# Exploring a nanobody interface on a bacterial HIT domain protein

The target was a bacterial HIT (histidine triad) domain-containing protein. Its binding site spanned helices, strands and loops, combining nonpolar side chains with charged ones. The structures and outcomes described here all came from computational prediction, and real binding may differ.

Target sequence: MYHYRKTRKSYRALNASDTTKPVCTLCDEDNKPRIIRETTTMILLPNRVSYDIFEGMRVVEHLMIVPKRHVEHIEDFTNQEKMDFMSLAGEFEMKGFNVYARGAKSATRSVAHQHTHLIKTDNKKAKSVVYIAKPHILIRT

Starting nanobody sequence: QVQLQESGGGLVQPGGSLRLSCAASGTQLSKTYNGWYRQAPGKERELVASITLTGIAFYAESVEGRFTISRDNVKNTLYLQMNSLKPEDTAMYYCRDFNSGSWGQGTQVTVSS

The two are predicted to dock like this:
Amino acid sequence: MYHYRKTRKSYRALNASDTTKPVCTLCDEDNKPRIIRETTTMILLPNRVSYDIFEGMRVVEHLMIVPKRHVEHIEDFTNQEKMDFMSLAGEFEMKGFNVYARGAKSATRSVAHQHTHLIKTDNKKAKSVVYIAKPHILIRT
Amino acid sequence: QVQLQESGGGLVQPGGSLRLSCAASGTQLSKTYNGWYRQAPGKERELVASITLTGIAFYAESVEGRFTISRDNVKNTLYLQMNSLKPEDTAMYYCRDFNSGSWGQGTQVTVSS
């Protein structure tokens, strides 16, 4: 997955300007106005800064399934959380979403509160993706 | 500057239908998350329906099967089709752009015999 250069700049600016960041951004009450769907134990949120490319294809929709309780691993879900999670995941799988969560020790997992990405692409495989980072160009094919 | 203008409210008998419209300017509704809220007298504003970038719709349980949210991307307009209306649907209805947090001014729906 990648962010476009413009999107990456916005992402960095957002994180750099936050001087009163709460301990867990996904527990933050500021998310309530952004909830687009809710179950007993789970909320569905748009990602603040969506991926632009996933598996070499353009992303057209990027949502997250987030447990209401501060829980860090799927292994630690209650039975009701497991049921709600699998129901949402299955519903979105049938709508063409990739269901994706980073592993517990992934180097790119910056938020400990468990969240599962729902990523829909346009299904048009790009021939090449060029990543440009100063002072060089990195090409990944 | 995002501006949202609701219309289509009114007085209707139980079992009747109404179609609410929300015309948007200053944003493209196809590029934002948007939806309808309602507020009955003495109650908090509640989410009624939402629609995603690709047109996936969600509904409050109290309106599921009776209400339909839709978006016309050419007219940049959000709709709420309300069928089988009940007295408990009486409220001020607001559209909202979730990305900017902007609200419309609201349109009153009154369901009474």
């Amino acid at each position: 997955m990648y962010h476009y250069r413009k999107t990456r700049k916005s992402y960095r600016a957002l994180n750099a300007s936050d001087t009163t960041k709460p301990v867990c951004t996904l527990c933050d009450e500021d998310n309530k106005p952004r909830i687009i769907r809710e179950t007993t134990t789970m909320i569905l949120l748009p990602n603040r800064v969506s991926y632009d490319i996933f598996e070499g294809m353009r992303v057209v929709e990027h949502l997250m399934i987030v447990p209401k309780r501060h829980v860090e691993h799927i292994e630690d879900f209650t039975n009701q959380e497991k049921m709600d999670f699998m129901s949402l995941a299955g519903e979105f799988e049938m709508k063409g979403f990739n269901v994706y969560a980073r592993g517990a020790k992934s180097a790119t997992r910056s938020v400990a509160h468990q969240h599962t990405h729902l990523i829909k692409t346009d299904n048009k495989k790009a021939k090449s993706v060029v990543y440009i980072a100063k002072p060089h160009i990195l090409i990944r094919t | 500057q995002v501006q949202l203008q609701e219309s289509g409210g009114g007085l209707v008998q139980p079992g009747g239908s109404l179609r609410l419209s929300c015309a948007a300017s200053g944003t493209q509704l196809s590029k934002t998350y948007n939806g309808w809220y309602r507020q009955a007298p003495g109650k908090e504003r509640e989410l009624v329906a939402s629609i995603t970038l690709t047109g996936i719709a969600f509904y409050a349980e109290s309106v599921e099967g009776r209400f339909t949210i839709s978006r016309d991307n050419v007219k940049n307009t959000l709709y709420l089709q309300m069928n089988s209306l009940k007295p408990e649907d009486t409220a001020m209805y607001y559209c909202r752009d979730f990305n900017s947090g902007s609200w419309g001014q609201g349109t009153q729906v009154t369901v009474s015999s």

Residues were numbered sequentially along each chain, without an antibody numbering scheme. Each candidate was made from the current lead, initially the starting nanobody, and compared with it. All replacements were in the nanobody.

At the start, the nanobody's CDR1 loop placed Y33 against the target's I36, P46, E61 and L63. From CDR2, S50 lay on the target's I36, while T52, L53 and T54 gathered around its E61. Farther along that loop, I56 met the target's K95 and F97, and F58 covered its I36, R37, L44 and F92. In CDR3, R96 reached the target's P33 and F98 touched its I36.

## CDR2 and its neighbouring loops

The first candidate combined T52->N, L53->R and F58->T, and predicted binding was much weaker. In the lead, T52 and the backbone of L53 had hydrogen-bonded to the target's E61, and F58 had supplied a broad aromatic surface. The candidate could not be placed reliably on the target, so its new contacts were unknown and no single replacement could be blamed.

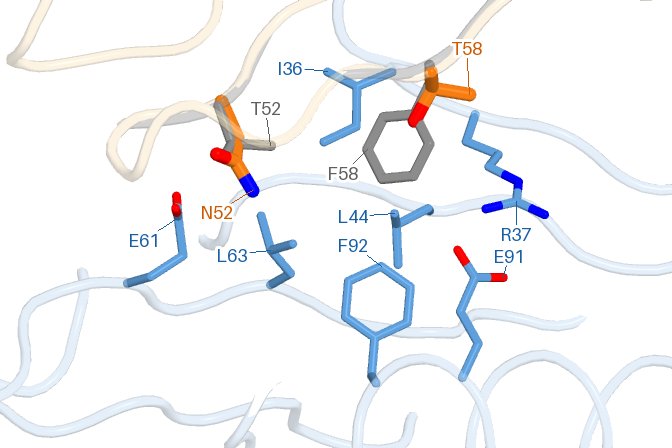
F58->T and T52->N are overlaid on the lead's pose near the target's I36, R37, E61 and F92, with old side chains gray, new ones orange and target residues blue. Only one of the repeated predictions is pictured each time, with dashes for its possible hydrogen bonds; the text counts only contacts that most of the models share.

With Y33->S, S50->Y and T52->R, predicted affinity fell sharply. Y33 and T52 had formed hydrogen bonds with the target's E61, and S50 with the backbone of its I36. Removing one ring while adding bulk at two small positions may have spoiled the fit, although no dependable complex emerged to confirm this.

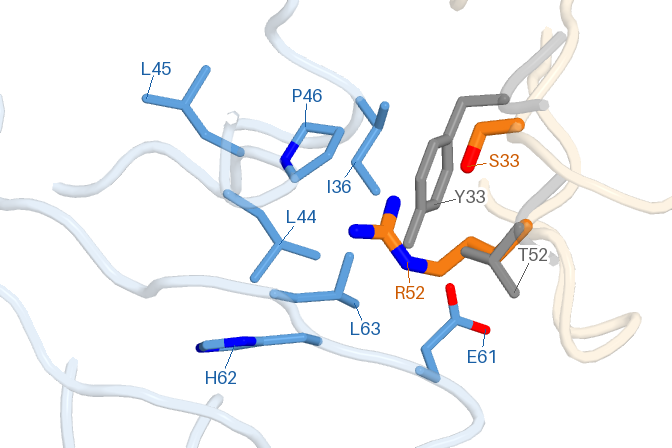
T52->R and Y33->S are overlaid on the lead's pose beside the target's I36, P46, E61 and L63.

Y33->M, T54->W and R96->D together gave a large predicted loss. Methionine lacked the hydroxyl of Y33, tryptophan was far larger than the threonine that had rested on the target's V60 and E61, and aspartate reversed the charge facing its P33. Any of these could have mattered, and the binding orientation was left uncertain.

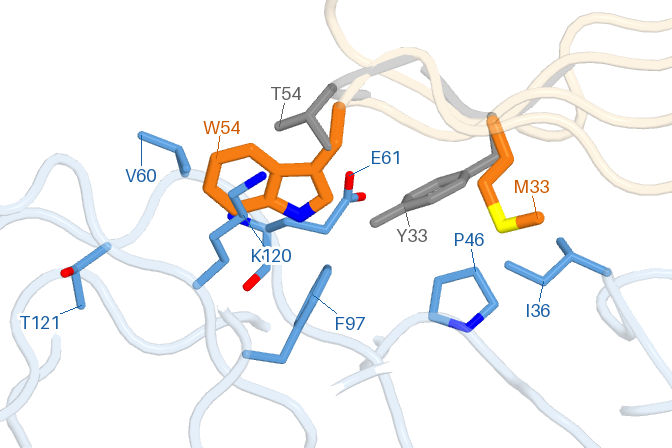
T54->W and Y33->M are overlaid on the lead's pose near the target's P46, V60, E61 and K120.

## The edges near the target's P33 and K95

R96->L alone left predicted binding about the same, and the lead was retained. The arginine had rested on the target's P33 and hydrogen-bonded to its backbone. Leucine gave up the bond but kept the packing, which suited proline's nonpolar ring. This suggested that neither the bond nor the positive charge contributed much.

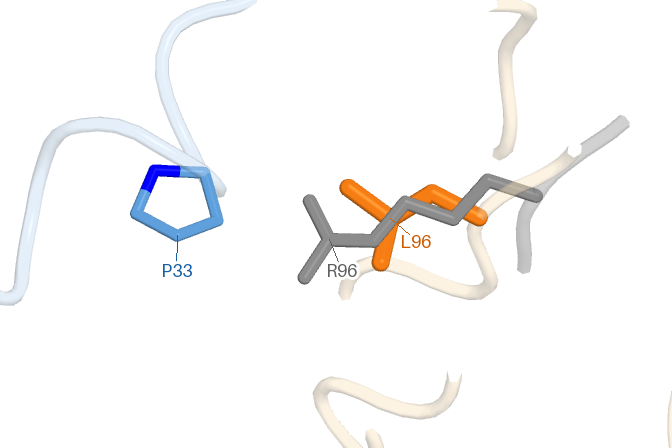
R96->L is shown beside the target's P33.

For I56->T, the predicted effect was negative. Isoleucine had touched the target's K95 and F97, whereas the smaller, more polar threonine reached only K95. Elsewhere, the nanobody's L53 stopped packing against the target's E61, and its R96 lost the hydrogen bond to the target's P33. Reduced nonpolar surface at position 56 may therefore have shifted how the whole nanobody sat.

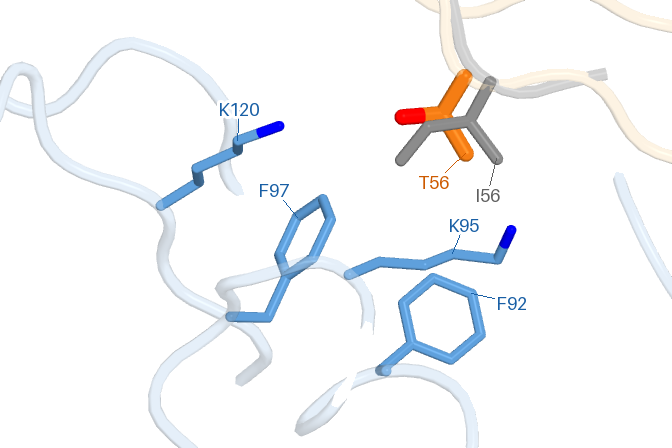
I56->T is shown with the target's F92, K95, F97 and K120.

## Around the target's I36 and E61

Predicted binding became far weaker with Y33->W, L53->I and I56->V. These looked conservative, but tryptophan put a larger ring and a differently placed donor where Y33 had bonded to the target's E61. The other replacements moved a branch point beside that glutamate and shortened the side chain facing the target's F97. Without a trustworthy model of the complex, their effects could not be separated.

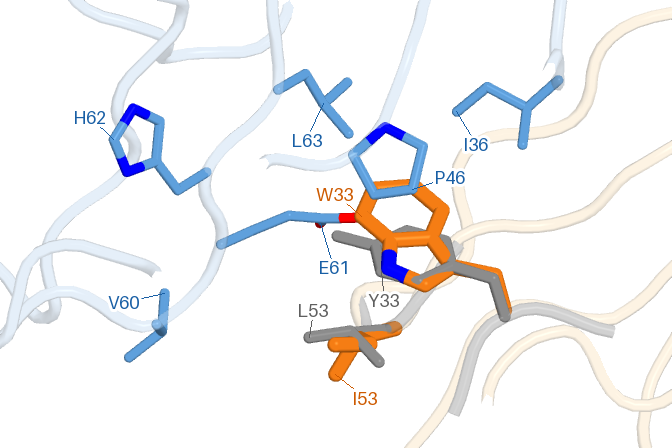
Y33->W and L53->I are shown near the target's P46, V60, E61 and L63.

The single replacement S50->M brought a steep fall in predicted affinity. Serine had fitted against the target's I36 and hydrogen-bonded to its backbone. Methionine was longer and had no hydroxyl, and the candidate found no convincing pose. The position probably needed a small polar side chain, though crowding and loss of the bond could not be told apart.

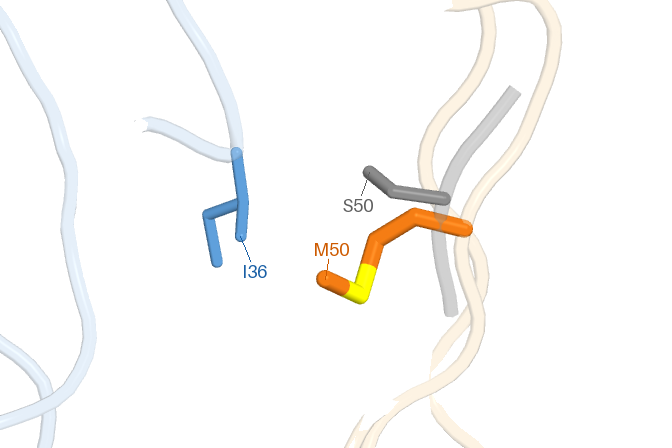
S50->M is shown next to the target's I36.

A candidate carrying Y33->W, I56->V and F58->P produced a predicted loss. It again altered the tyrosine facing the target's E61 and the isoleucine facing its F97, and it exchanged the ring over the target's L44 and F92 for a backbone-constraining proline. Its placement was uncertain, and the contacts did not explain why it fell less than the earlier candidate with Y33->W and I56->V.

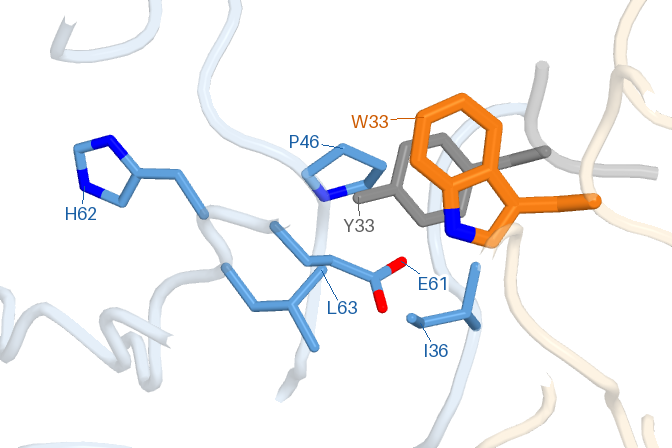
Y33->W is shown among the target's I36, P46, E61 and L63.

The predicted effect of S50->G, L53->V and R96->K was strongly negative. Glycine removed the hydroxyl at the target's I36, valine shortened the side chain on its E61, and lysine preserved the charge near its P33. No reliable pose was obtained. Since position 96 had tolerated leucine, the CDR2 replacements seemed the likelier cause.

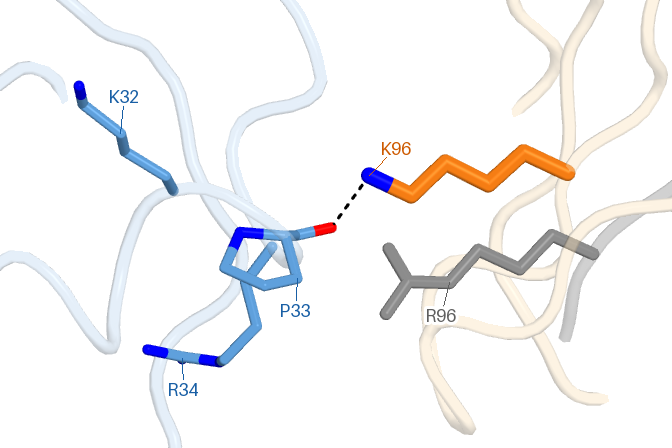
R96->K is shown beside the target's K32, P33 and R34.

Y33->F, S50->W and L53->F made predicted binding much weaker. The set removed the hydroxyls that had bonded to the target's E61 and I36, and added aromatic bulk beside both. The modelled complex was unreliable, perhaps because extra nonpolar surface could not substitute for a close polar fit.

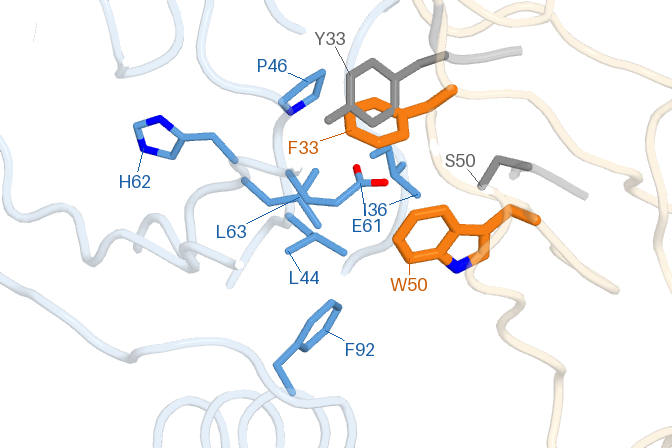
Y33->F and S50->W are shown near the target's I36, L44, P46 and E61.

Predicted affinity dropped steeply with Y33->F, I56->Q and R96->S. Besides losing the tyrosine hydroxyl at the target's E61, this candidate put a polar amide where isoleucine had met its K95 and F97, and a short side chain where arginine had reached its P33. Its position on the target remained unresolved.

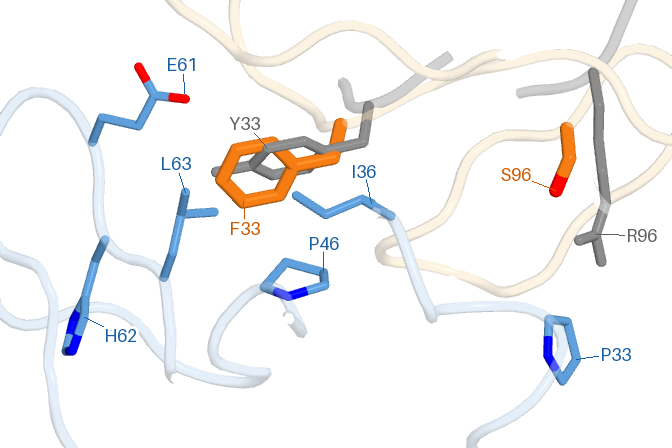
Y33->F and R96->S are shown with the target's P33, I36, P46 and E61.

Combining T52->K, T54->Y and I56->G led to a large predicted loss. Both threonines had hydrogen-bonded to the target's E61, and glycine left no side chain to meet its K95. Lysine might have paired with the glutamate, but no credible pose supported that. The longer side chains may not have fitted so close to the target.

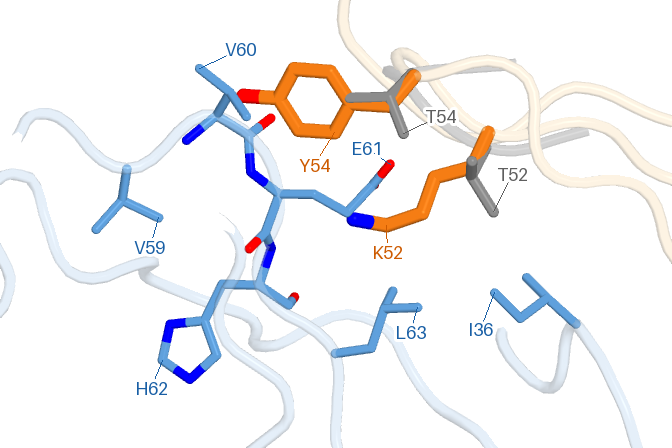
T54->Y and T52->K are overlaid on the lead's pose beside the target's V60, E61, H62 and L63.

On its own, Y33->F made predicted binding far weaker. Phenylalanine retained the ring that had lain against the target's I36, P46 and L63, and lacked only the hydroxyl that had bonded to its E61. Even so, the candidate had no well-defined pose. That hydrogen bond therefore appeared to be an anchor, consistent with the losses in every other candidate that replaced Y33.

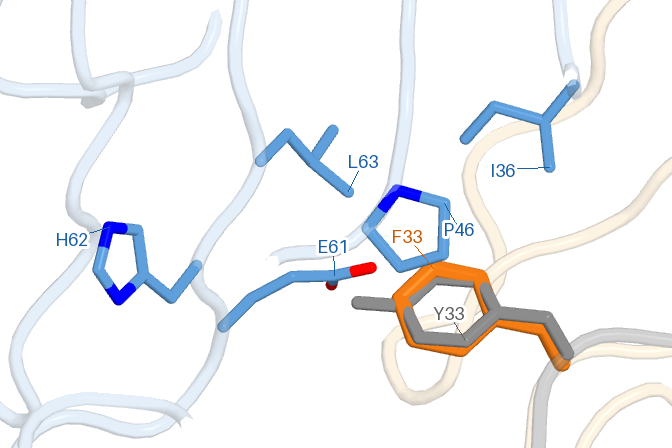
Y33->F is shown among the target's I36, P46, E61 and L63.

For S50->G, I56->L and R96->K, predicted affinity fell a long way. The latter two replacements kept the general chemistry facing the target's K95 and P33, whereas glycine again removed the serine's bond to its I36. The pose was uncertain, but the outcome fitted the idea that position 50 needed its hydroxyl as well as its small size.

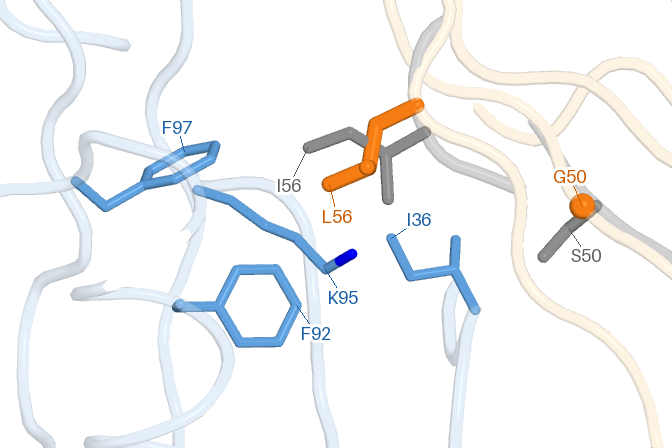
I56->L and S50->G are shown near the target's I36, F92, K95 and F97.

## The surface from the target's R34 to E61

With T52->I, F58->N and F98->L, predicted binding was stronger, and this candidate became the current lead. Isoleucine packed against the target's E61 where threonine had hydrogen-bonded to it. Asparagine gave up the phenylalanine's contacts with the target's I36, L44 and F92, but stayed against R37 and formed a hydrogen bond with it. At position 98, the contact moved from the target's I36 to its R34.

Charged side chains have nonpolar stems, which may explain how isoleucine and leucine could sit against glutamate and arginine. Because the replacements arrived together, none could take the credit alone.

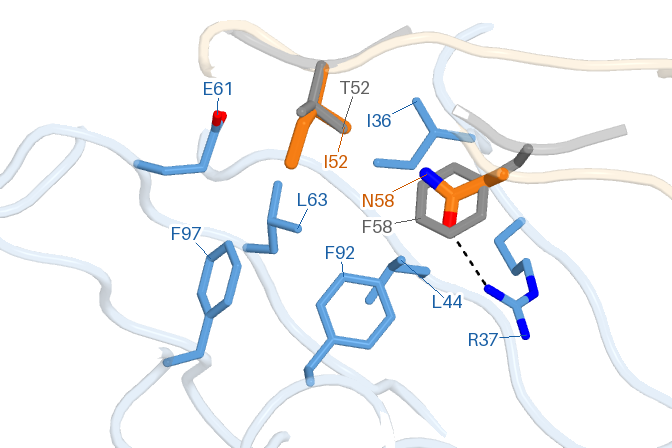
F58->N and T52->I are shown with the target's I36, R37, L44, E61 and L63.

N58->D caused a large predicted loss. The asparagine had hydrogen-bonded to the target's R37, and an acid might have seemed a natural partner for that arginine. Instead, the candidate could not be positioned with confidence, so the contacts offered no explanation. One possibility was that a charged group cost more to strip of water than the neutral amide did.

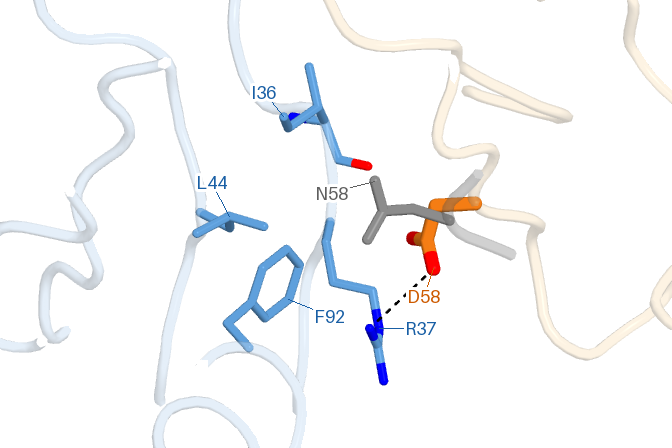
N58->D is shown near the target's I36, R37, L44 and F92.

Predicted affinity rose with T54->V, which was carried forward. Valine has nearly the shape of threonine, with a methyl in place of the hydroxyl. It kept the packing against the target's V60 and E61 and the backbone hydrogen bond to E61, losing only the side-chain bond. A compact nonpolar group apparently suited this spot better, while the bulky tryptophan and tyrosine had appeared only in candidates with predicted losses.

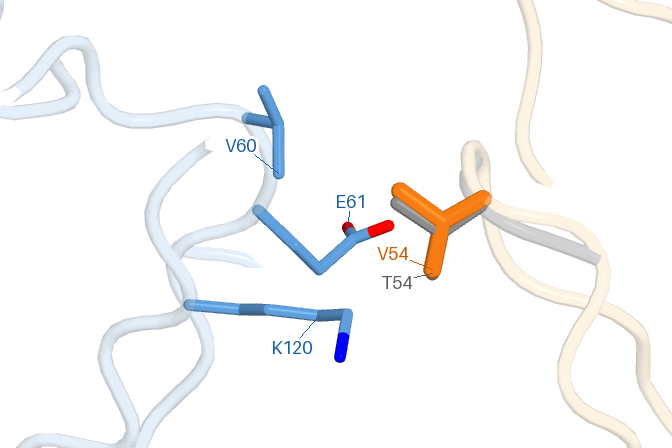
T54->V is shown beside the target's V60, E61 and K120.

## The periphery of the interface

L29->I, A57->G and N99->D gave a predicted gain and were carried forward together. Positions 29 in CDR1 and 99 in CDR3 had no persistent contact with the target before or after, and position 57 in CDR2 only grazed its K95 in both forms. The nanobody's I56 also lost contact with the target's F97, suggesting that this contact was dispensable here. The contacts did not explain the gain, which may have come from changes in loop shape or flexibility.

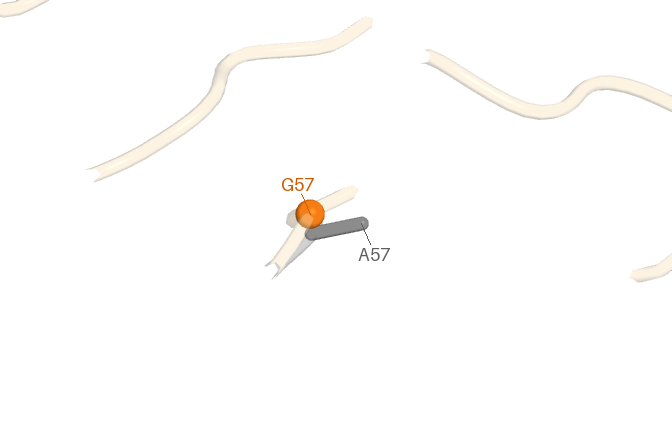
A57->G is shown with no target residue close enough to be drawn.

## What this target wants from a binder

That candidate was the best overall, with a confidently modelled interface and much stronger predicted binding than the starting nanobody. It carried L29->I, T52->I, T54->V, A57->G, F58->N, F98->L and N99->D.

Final nanobody sequence: QVQLQESGGGLVQPGGSLRLSCAASGTQISKTYNGWYRQAPGKERELVASIILVGIGNYAESVEGRFTISRDNVKNTLYLQMNSLKPEDTAMYYCRDLDSGSWGQGTQVTVSS

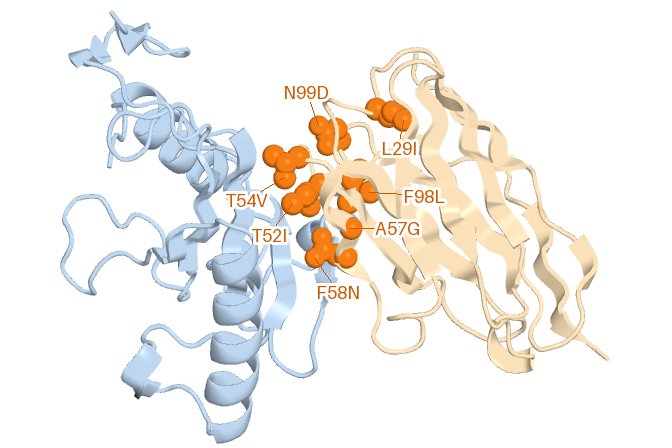
The whole final complex is shown with the target pale blue, the nanobody pale orange and the side chains that differ from the start as orange spheres.

The predictions favored keeping two hydroxyl groups on the nanobody: Y33, bonded to the target's E61, and S50, bonded to the backbone of its I36. Every candidate that replaced either had weaker predicted binding. In the final complex, the framework residue L47 also lay against the target's I36.

Around the target's E61, the predictions favored aliphatic side chains at nanobody positions 52 to 54, with the backbone of 53 and 54 supplying hydrogen bonds. I52 also reached the target's L63, and V54 its V60 and K120, though only the valine's benefit was isolated. At position 58, a neutral amide was preferred over an acid opposite the target's R37. At 56, isoleucine was preferred over threonine against the target's K95. Position 96 accepted arginine or leucine on the target's P33, and leucine at 98 was compatible with its R34.

The predictions argued against removing the hydroxyl at nanobody position 33, enlarging 50 or placing aspartate at 58. Less directly, they also disfavored long basic or bulky aromatic side chains at positions 52 to 54.